# Antibody mutations against the hydrogenase-2 operon protein HybG

The antibody covers a patch of HybG made of strands, adjoining loops and one helix residue. Glutamates and lysines share this surface with nonpolar isoleucine, leucine, valine and proline.

Target sequence: MCLAVPGKVIEINDTKASIEVGNVKREVYVQLVPEVKLGDYVLVHAGCAIEIVDEEEALKTLEILKEFAEDEIC

Starting antibody Fv: VH: QVQLQESGPGLVKPSQTLSLTCSFSGFSLSTSGVAVGWIRQPSGKGLEWLAHIDYKDEKSYNPSLKSRLTISKDTSKNQVSLKITSVTAADTAVYFCAHLNWQKQNFDYWGQGTLVTVSS VL: DIQMTQSTSSLSASVGDRVTITCRASQSITKALNWYQQKPGKAVKLLIYYASKLGSGVPSRFSGSGSGTDYTLTISSLQQEDFATYFCQQTRSTPWTFGQGTKLEIK

Folding the sequences together gives this model.
Amino acid sequence: MCLAVPGKVIEINDTKASIEVGNVKREVYVQLVPEVKLGDYVLVHAGCAIEIVDEEEALKTLEILKEFAEDEIC
Amino acid sequence: QVQLQESGPGLVKPSQTLSLTCSFSGFSLSTSGVAVGWIRQPSGKGLEWLAHIDYKDEKSYNPSLKSRLTISKDTSKNQVSLKITSVTAADTAVYFCAHLNWQKQNFDYWGQGTLVTVSS
Amino acid sequence: DIQMTQSTSSLSASVGDRVTITCRASQSITKALNWYQQKPGKAVKLLIYYASKLGSGVPSRFSGSGSGTDYTLTISSLQQEDFATYFCQQTRSTPWTFGQGTKLEIK
């Protein structure tokens, strides 16, 4: 089972963005969410941001996911 | 190569409607993530955001002025317009239009501004 | 509404000086903060966005930092062309608001 983790968008350059999950940065593609902006939270699948999620819900999800092993998270 | 230029009447009498036009080149309002905004600056004072309109024709207005503002666009002419009704001396300012980069949440290109004076 | 305060309205400095300009928000803006440069008769120029990211074509002597409510713009070695008015802007929530500006003058 793979649990998607919200990442905060901290940099955008054309079709790529950097997201931050905890203290870890990842590069993702954002062409599926062209309305994304700096500071948004996104869900990632297969290296692509697929959905912009509400900030409050993202923060709640991140609190819940602290109880899960790293290998259960996408 | 992005350029914006404001045009307006220069002088407007109180109670009339102020009409401003922003003409731009080097980008299109049909492009995803593009918007144009209006900002004003009274003499010797700070900047005040007025409104912006994006590629989807979604509009946002400063709530303190919303009842008097109308923003619109003509994508084929590369123009954005702002109307301010019932003007007073408090509306005397330099008016700027600017390109808004939605993803980066900034006004990265501005016109040089046009002075509008409201006087009898 | 979020108020942006630049506590210094005017600052005198010499070419070559290191200059720091500050901006404070009335509540946390989570780095949704831009810096602009304004000179008379010229278009306003974006310098810094998202608190610390350099705008296109902006010299590297300009830098930004901060988080929460407190933000700074730094010019590491002041040049002749840097004498201008600098203002911050928050984009955390509408209405988007600007600081009143800090005028940087030649000493």
């Amino acid at each position: 089972m793979c649990l998607a983790v919200p990442g905060k968008v901290i940099e955008i350059n054309d079709t790529k963005a950097s997201i931050e999950v905890g203290n870890v940065k990842r590069e993702v593609y954002v062409q599926l969410v062209p309305e994304v902006k700096l500071g948004d939270y996104v869900l990632v699948h297969a290296g692509c941001a697929i959905e912009i999620v509400d900030e409050e819900e993202a923060l709640k999800t991140l609190e819940i996911l602290k109880e899960f092993a790293e290998d259960e998270i996408c | 190569q992005v350029q914006l230029q404001e045009s307006g009447p220069g002088l407007v009498k109180p109670s009339q409607t102020l009409s401003l036009t922003c003409s731009f080149s080097g980008f299109s309002l049909s492009t995803s993530g593009v918007a144009v905004g209006w900002i004003r600056q009274p003499s010797g004072k700070g900047l005040e955001w007025l409104a912006h309109i994006d590629y989807k024709d979604e509009k946002s207005y400063n709530p303190s002025l919303k009842s008097r503002l109308t923003i619109s666009k003509d994508t084929s002419k590369n123009q954005v317009s702002l109307k301010i009704t019932s003007v007073t001396a408090a509306d005397t300012a330099v008016y700027f239009c600017a390109h808004l980069n939605w993803q980066k949440q900034n006004f990265d290109y501005w016109g040089q501004g046009t002075l509008v004076t409201v006087s009898s | 509404d979020i108020q942006m305060t630049q506590s210094t309205s005017s600052l005198s400095a010499s070419v070559g000086d290191r200059v720091t300009i500050t901006c404070r928000a009335s509540q946390s803006i989570t780095k949704a903060l831009n810096w602009y440069q304004q000179k008379p008769g010229k278009a306003v120029k974006l310098l810094i966005y998202y608190a610390s990211k350099l705008g296109s074509g902006v010299p590297s002597r300009f830098s930004g930092s901060g988080s929460g409510t407190d933000y700074t713009l730094t010019i590491s070695s002041l040049q002749q062309e840097d004498f201008a008015t600098y203002f911050c802007q928050q984009t955390r929530s509408t209405p988007w608001t600007f600081g009143q500006g800090t005028k940087l003058e030649i000493k």

Numbering runs sequentially along each chain. Antibody residues are marked heavy or light, and all others belong to HybG. However reasonable they seem, the structures and binding effects here are computed, not measured.

## Heavy S32I + heavy Q103G + light K53N

Heavy S32 (CDR-H1) grazes P34. Heavy Q103 (CDR-H3) rests against I12 and hydrogen-bonds to the P34 and L38 backbones. Light K53 (CDR-L2) touches E11 and bonds to the I10 backbone. How does replacing all three compare with the start?

Prediction: The calculation favors this design, and all three mutations carry forward. Heavy I32 packs against P34, heavy G103 keeps only the backbone bond to L38, and light N53 just reaches I10. Added nonpolar packing may offset the losses, but the individual effects are unknown.

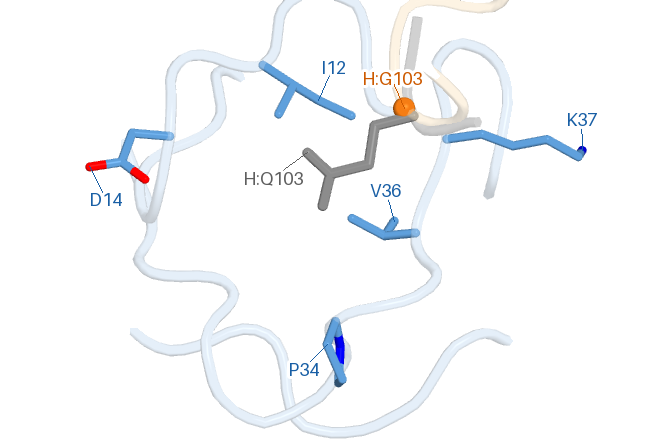
Heavy Q103G near I12 and P34, with the old side chain gray, the new residue orange and target residues blue. These views use one predicted model apiece and draw its polar contacts as dashes; the text goes by what most predictions agree on, which may be fewer bonds.

## Light Y50S

Light Y50 (CDR-L2) lies against L38. What happens when its ring gives way to a small serine?

Prediction: Serine is strongly disfavored, so tyrosine stays. The antibody can no longer be placed reliably on HybG. Serine keeps a hydroxyl, but probably lacks the broad surface needed to cover the nonpolar leucine.

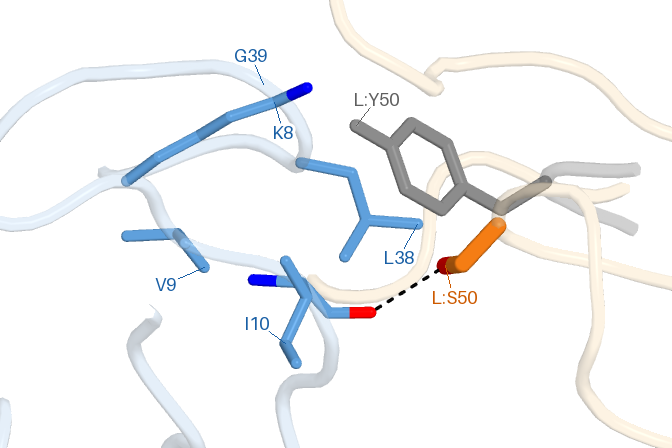
Light Y50S beside target I10, L38 and G39.

## Heavy N101D + heavy Q105G

In CDR-H3, heavy N101 has no steady target contact, while heavy Q105 leans on K37. How do aspartate and glycine fare here?

Prediction: The pair is heavily disfavored and dropped. No dependable binding arrangement emerges. Glycine may cost packing and loosen the loop, or the added charge may disturb it.

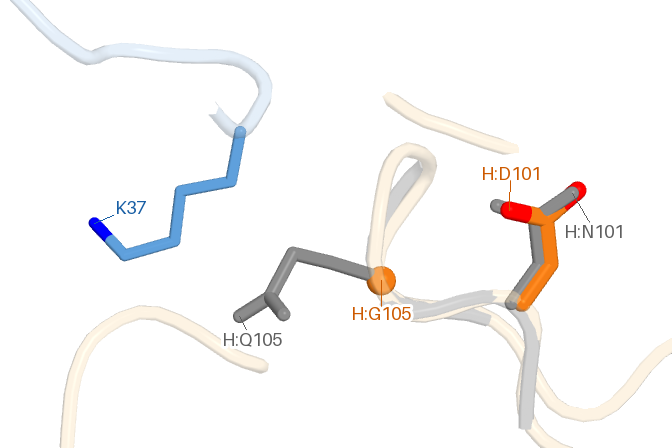
Heavy N101D + heavy Q105G overlaid on the earlier pose, near target K37.

## Light T30D

Light T30 (CDR-L1) makes only glancing contact with K8. What does a negative charge do here?

Prediction: Aspartate is favored and joins the best design so far. It forms a salt bridge with K8, although it also sits near the negative E55. The attraction appears to outweigh the repulsion.

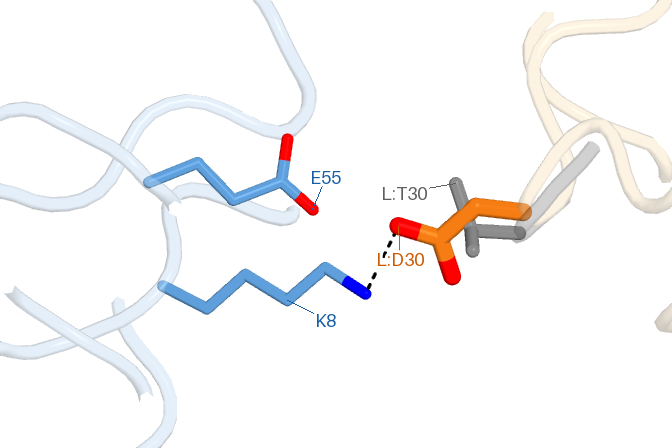
Light T30D with target K8 and E55.

## Heavy W102T + heavy G103Q + light D30N

Heavy W102 (CDR-H3) covers E35 and K37 and hydrogen-bonds to the E35 backbone. Heavy G103 bonds to the L38 backbone, and light D30 pairs with K8. What is the net effect of changing them?

Prediction: The calculation disfavors the combination, and it is not kept. Heavy Q103 regains its I12 and P34 contacts and heavy K104 meets L38, but heavy T102 hardly reaches K37 and heavy I32 loses its P34 packing. Light N30 hydrogen-bonds to K8 and E55. Losing the large ring and the salt bridge may cost more than these gains return.

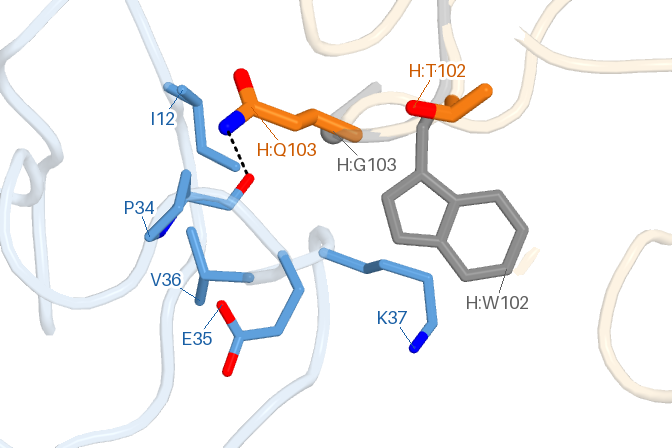
Heavy W102T + heavy G103Q near target I12, P34, E35 and K37.

## Heavy W102Q + light Y50Q + light R92H

Heavy W102 contacts E35 and K37, light Y50 covers L38 and G39, and light R92 (CDR-L3) forms a salt bridge with E55. How do two glutamines and a histidine compare?

Prediction: They are strongly disfavored and set aside. The modelled complex is too uncertain to assign contacts. Removing two aromatic surfaces and a charge pair is a plausible cause.

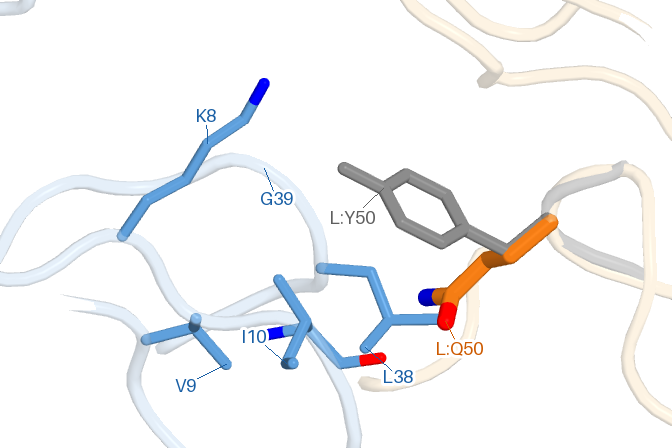
Light Y50Q overlaid on the earlier pose, near target I10, L38 and G39.

## Heavy K104R + heavy Q105E

Heavy K104 (CDR-H3) brushes I12, N13 and L38, and heavy Q105 rests on K37. What follows from arginine and glutamate here?

Prediction: This design is disfavored by a wide margin and discarded. Yet heavy R104 forms a salt bridge with E11, hydrogen-bonds to N13 and the I12 backbone, and packs against L38. Heavy E105 adds a salt bridge with K37. Heavy I32 loses its P34 packing, but the contacts do not explain so large a drop.

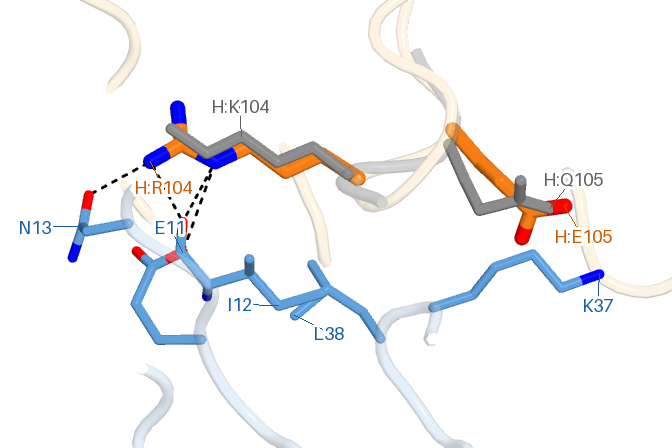
Heavy K104R + heavy Q105E among target E11, I12, N13, K37 and L38.

## Heavy K104Y + light Y50L

Heavy K104 skims I12, N13 and L38, while light Y50 sits over L38 and G39. What if the first gains a ring and the second loses one?

Prediction: The calculation strongly disfavors the exchange, so neither mutation stays. It finds no reliable placement. Leucine may be a poor substitute for the flat ring, or the new tyrosine may crowd the interface.

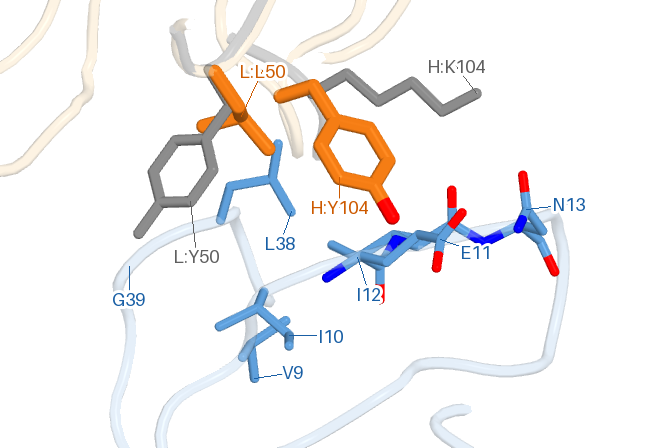
Heavy K104Y + light Y50L overlaid on the earlier pose, near target I12, N13, L38 and G39.

## Heavy K56R

Heavy K56 (CDR-H2) forms a salt bridge with E35. Does the choice of positive side chain matter?

Prediction: Arginine is neither favored nor disfavored, and lysine remains. Heavy R56 scarcely contacts E35, which suggests that this salt bridge contributes little.

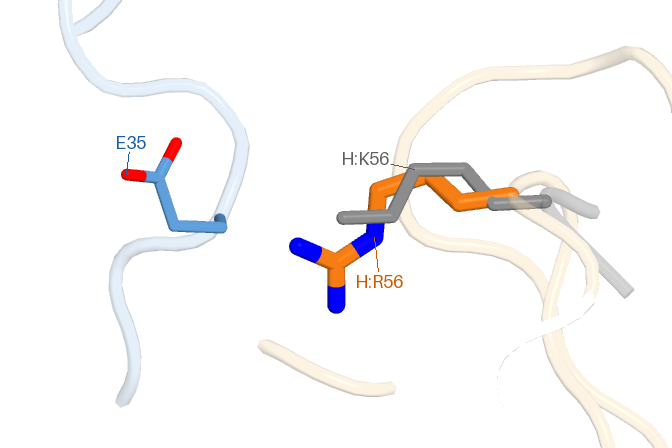
Heavy K56R beside target E35.

## Heavy K104L + heavy Q105S

Heavy K104 lightly touches I12, N13 and L38, and heavy Q105 lies along K37. How do a nonpolar leucine and a short serine fare?

Prediction: Together they are heavily disfavored, leaving the best design so far unchanged. Heavy L104 settles against L38, but heavy S105 hardly reaches K37. The lost packing or the lost positive charge could be responsible.

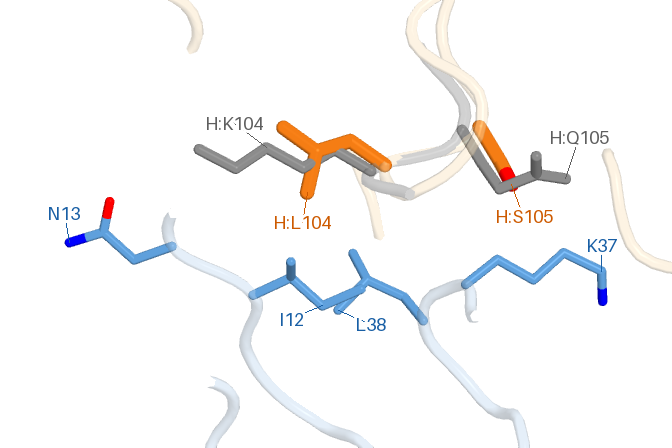
Heavy K104L + heavy Q105S near target I12, N13, K37 and L38.

## Heavy G103Q + light N53L

Heavy G103 makes a backbone bond to L38, and light N53 grazes I10. What happens when glutamine returns alongside a new leucine?

Prediction: The pair is favored, and this becomes the best design so far. Heavy Q103 keeps the L38 bond, packs against I12 and hydrogen-bonds to the P34 backbone. Light L53 rests on E11, presumably along its nonpolar stem. Either gain could account for the result.

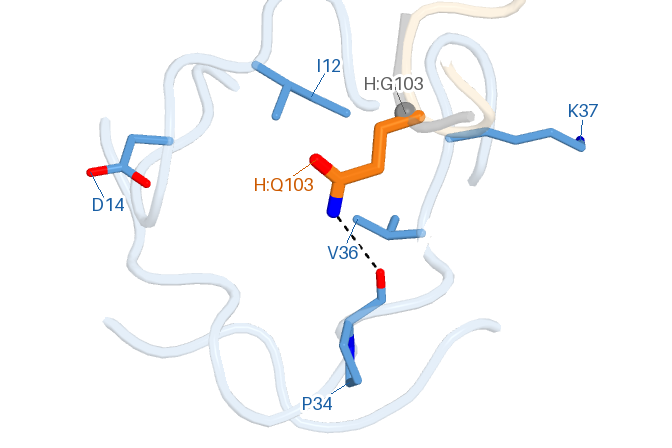
Heavy G103Q near target I12, P34 and V36.

## Heavy Y55F + heavy K56R + heavy Q105K

In CDR-H2, heavy Y55 hydrogen-bonds to E35 and heavy K56 pairs with its charge. Heavy Q105 touches K37. What do replacements of similar size do?

Prediction: The calculation strongly disfavors them, and none is kept. The antibody's position becomes uncertain. Since heavy K56R alone makes little difference, likelier causes are the missing tyrosine hydroxyl or a positive charge beside K37.

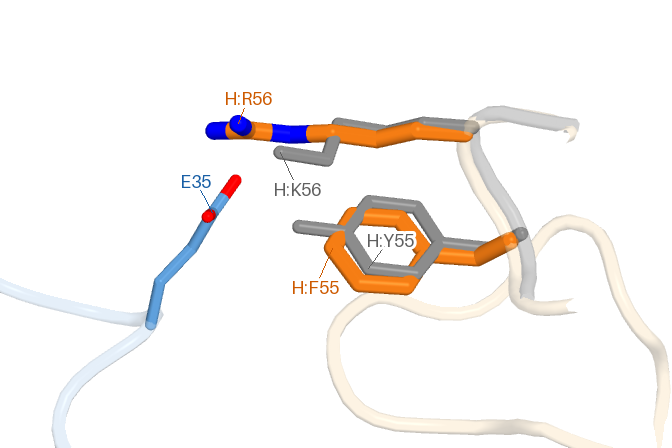
Heavy Y55F + heavy K56R overlaid on the earlier pose, near target E35.

## Heavy Q103Y + light Y49P + light R92H

Heavy Q103 engages I12, P34 and L38. Light Y49, in the framework, leans on L38, and light R92 pairs with E55. How does this trio of mutations compare?

Prediction: It is disfavored by a large margin and dropped, with no trustworthy complex to inspect. Proline may distort the framework, tyrosine may fit poorly, and the mostly neutral histidine probably gives up the salt bridge.

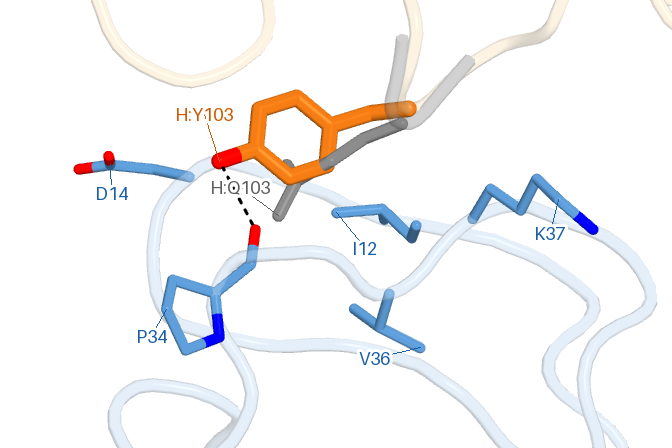
Heavy Q103Y near target I12, P34 and K37.

## Heavy Q103V + heavy K104W + light D30H

Heavy Q103 contacts I12, P34 and L38, heavy K104 brushes I12, N13 and L38, and light D30 pairs with K8. What do valine, tryptophan and histidine bring?

Prediction: The set is strongly disfavored and goes no further. Its contacts cannot be read with confidence. Valine offers no side-chain hydrogen bond and histidine no negative charge, and either loss, or the bulk of tryptophan, may matter.

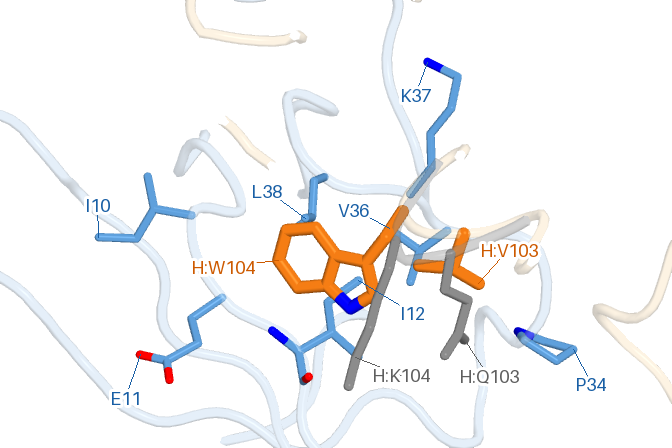
Heavy Q103V + heavy K104W overlaid on the earlier pose, near target I12, P34 and L38.

## Heavy K104L + light R92K

Heavy K104 sits loosely by I12, N13 and L38, while light R92 forms a salt bridge with E55. How do leucine and lysine serve in their places?

Prediction: The calculation disfavors them, so the best design so far stands. Heavy L104 packs against L38, but light K92 only grazes E55. Lysine may lack the reach of arginine, although its effect cannot be separated from the leucine's.

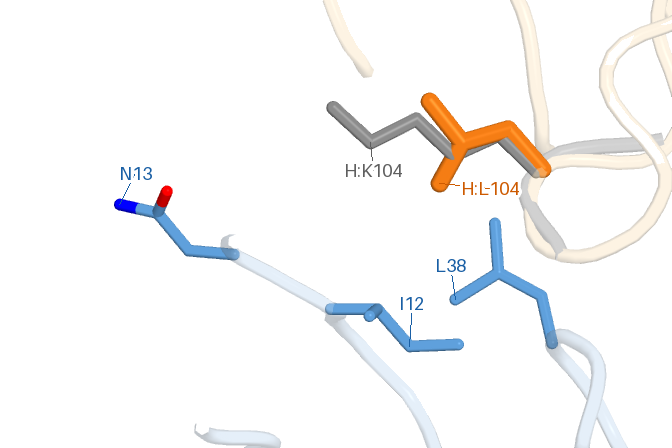
Heavy K104L beside target I12, N13 and L38.

## Heavy I32F + heavy Q105R

Heavy I32 now only skims P34, and heavy Q105 rests against K37. What happens when both grow larger?

Prediction: The larger pair is heavily disfavored and not adopted. Heavy F32 packs against P34, while heavy R105 touches K37, bringing like charges together. The antibody shifts, heavy W102 loses its E35 backbone bond, and heavy Q103 leaves I12. Repulsion or added bulk may drive that movement.

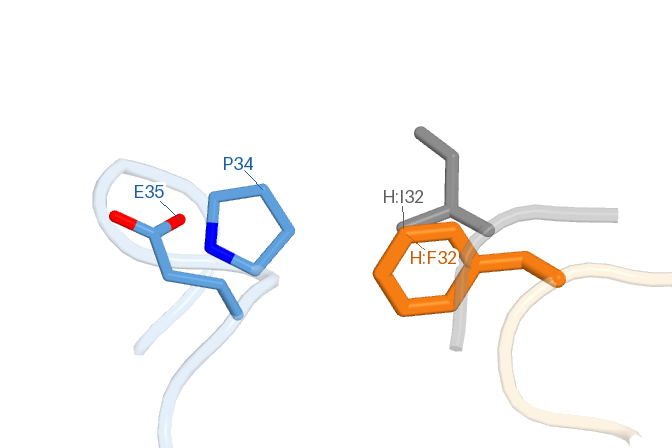
Heavy I32F beside target P34 and E35.

## Heavy S32I + light T30D + light K53L

The best design overall carries these three mutations, with heavy Q103 back as it began. The calculation strongly favors it over the start, and its predicted interface is moderately confident.

Final sequence: VH: QVQLQESGPGLVKPSQTLSLTCSFSGFSLSTIGVAVGWIRQPSGKGLEWLAHIDYKDEKSYNPSLKSRLTISKDTSKNQVSLKITSVTAADTAVYFCAHLNWQKQNFDYWGQGTLVTVSS VL: DIQMTQSTSSLSASVGDRVTITCRASQSIDKALNWYQQKPGKAVKLLIYYASLLGSGVPSRFSGSGSGTDYTLTISSLQQEDFATYFCQQTRSTPWTFGQGTKLEIK

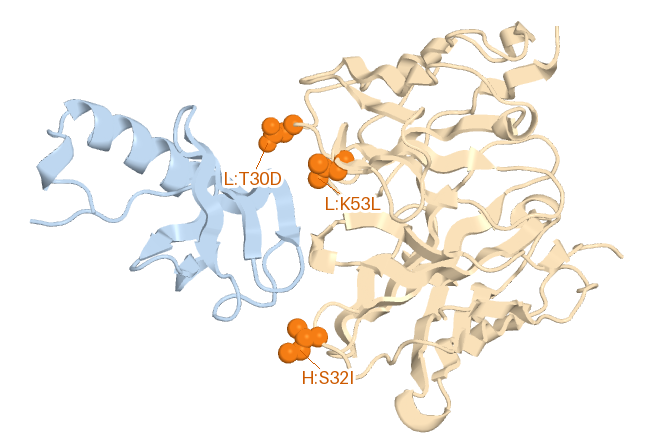
The whole complex, with HybG pale blue, the antibody pale orange, and heavy I32, light D30 and light L53 as orange spheres.

## What HybG wants from a binder

The predictions favor aromatic cover for L38 from light Y49 and light Y50, and complementary charges, with light D30 facing K8 and light R92 facing E55. Light Y50 and light D30 have the clearest support, because single mutations isolate them.

In CDR-H3, the favored pattern is a large ring at heavy W102 over E35 and K37, a glutamine at heavy Q103 reaching I12 and the target backbone, and a neutral heavy Q105 against K37. Heavy Y55 offers E35 a hydroxyl, while heavy position 56 accepts lysine or arginine. Nonpolar heavy I32 and light L53 are favored, though only tested in combinations.

The predictions argue against removing the interface's aromatic rings or replacing heavy K104 or heavy Q105, although those two never change alone. Extra contacts are not enough, since even a design with new salt bridges can be strongly disfavored.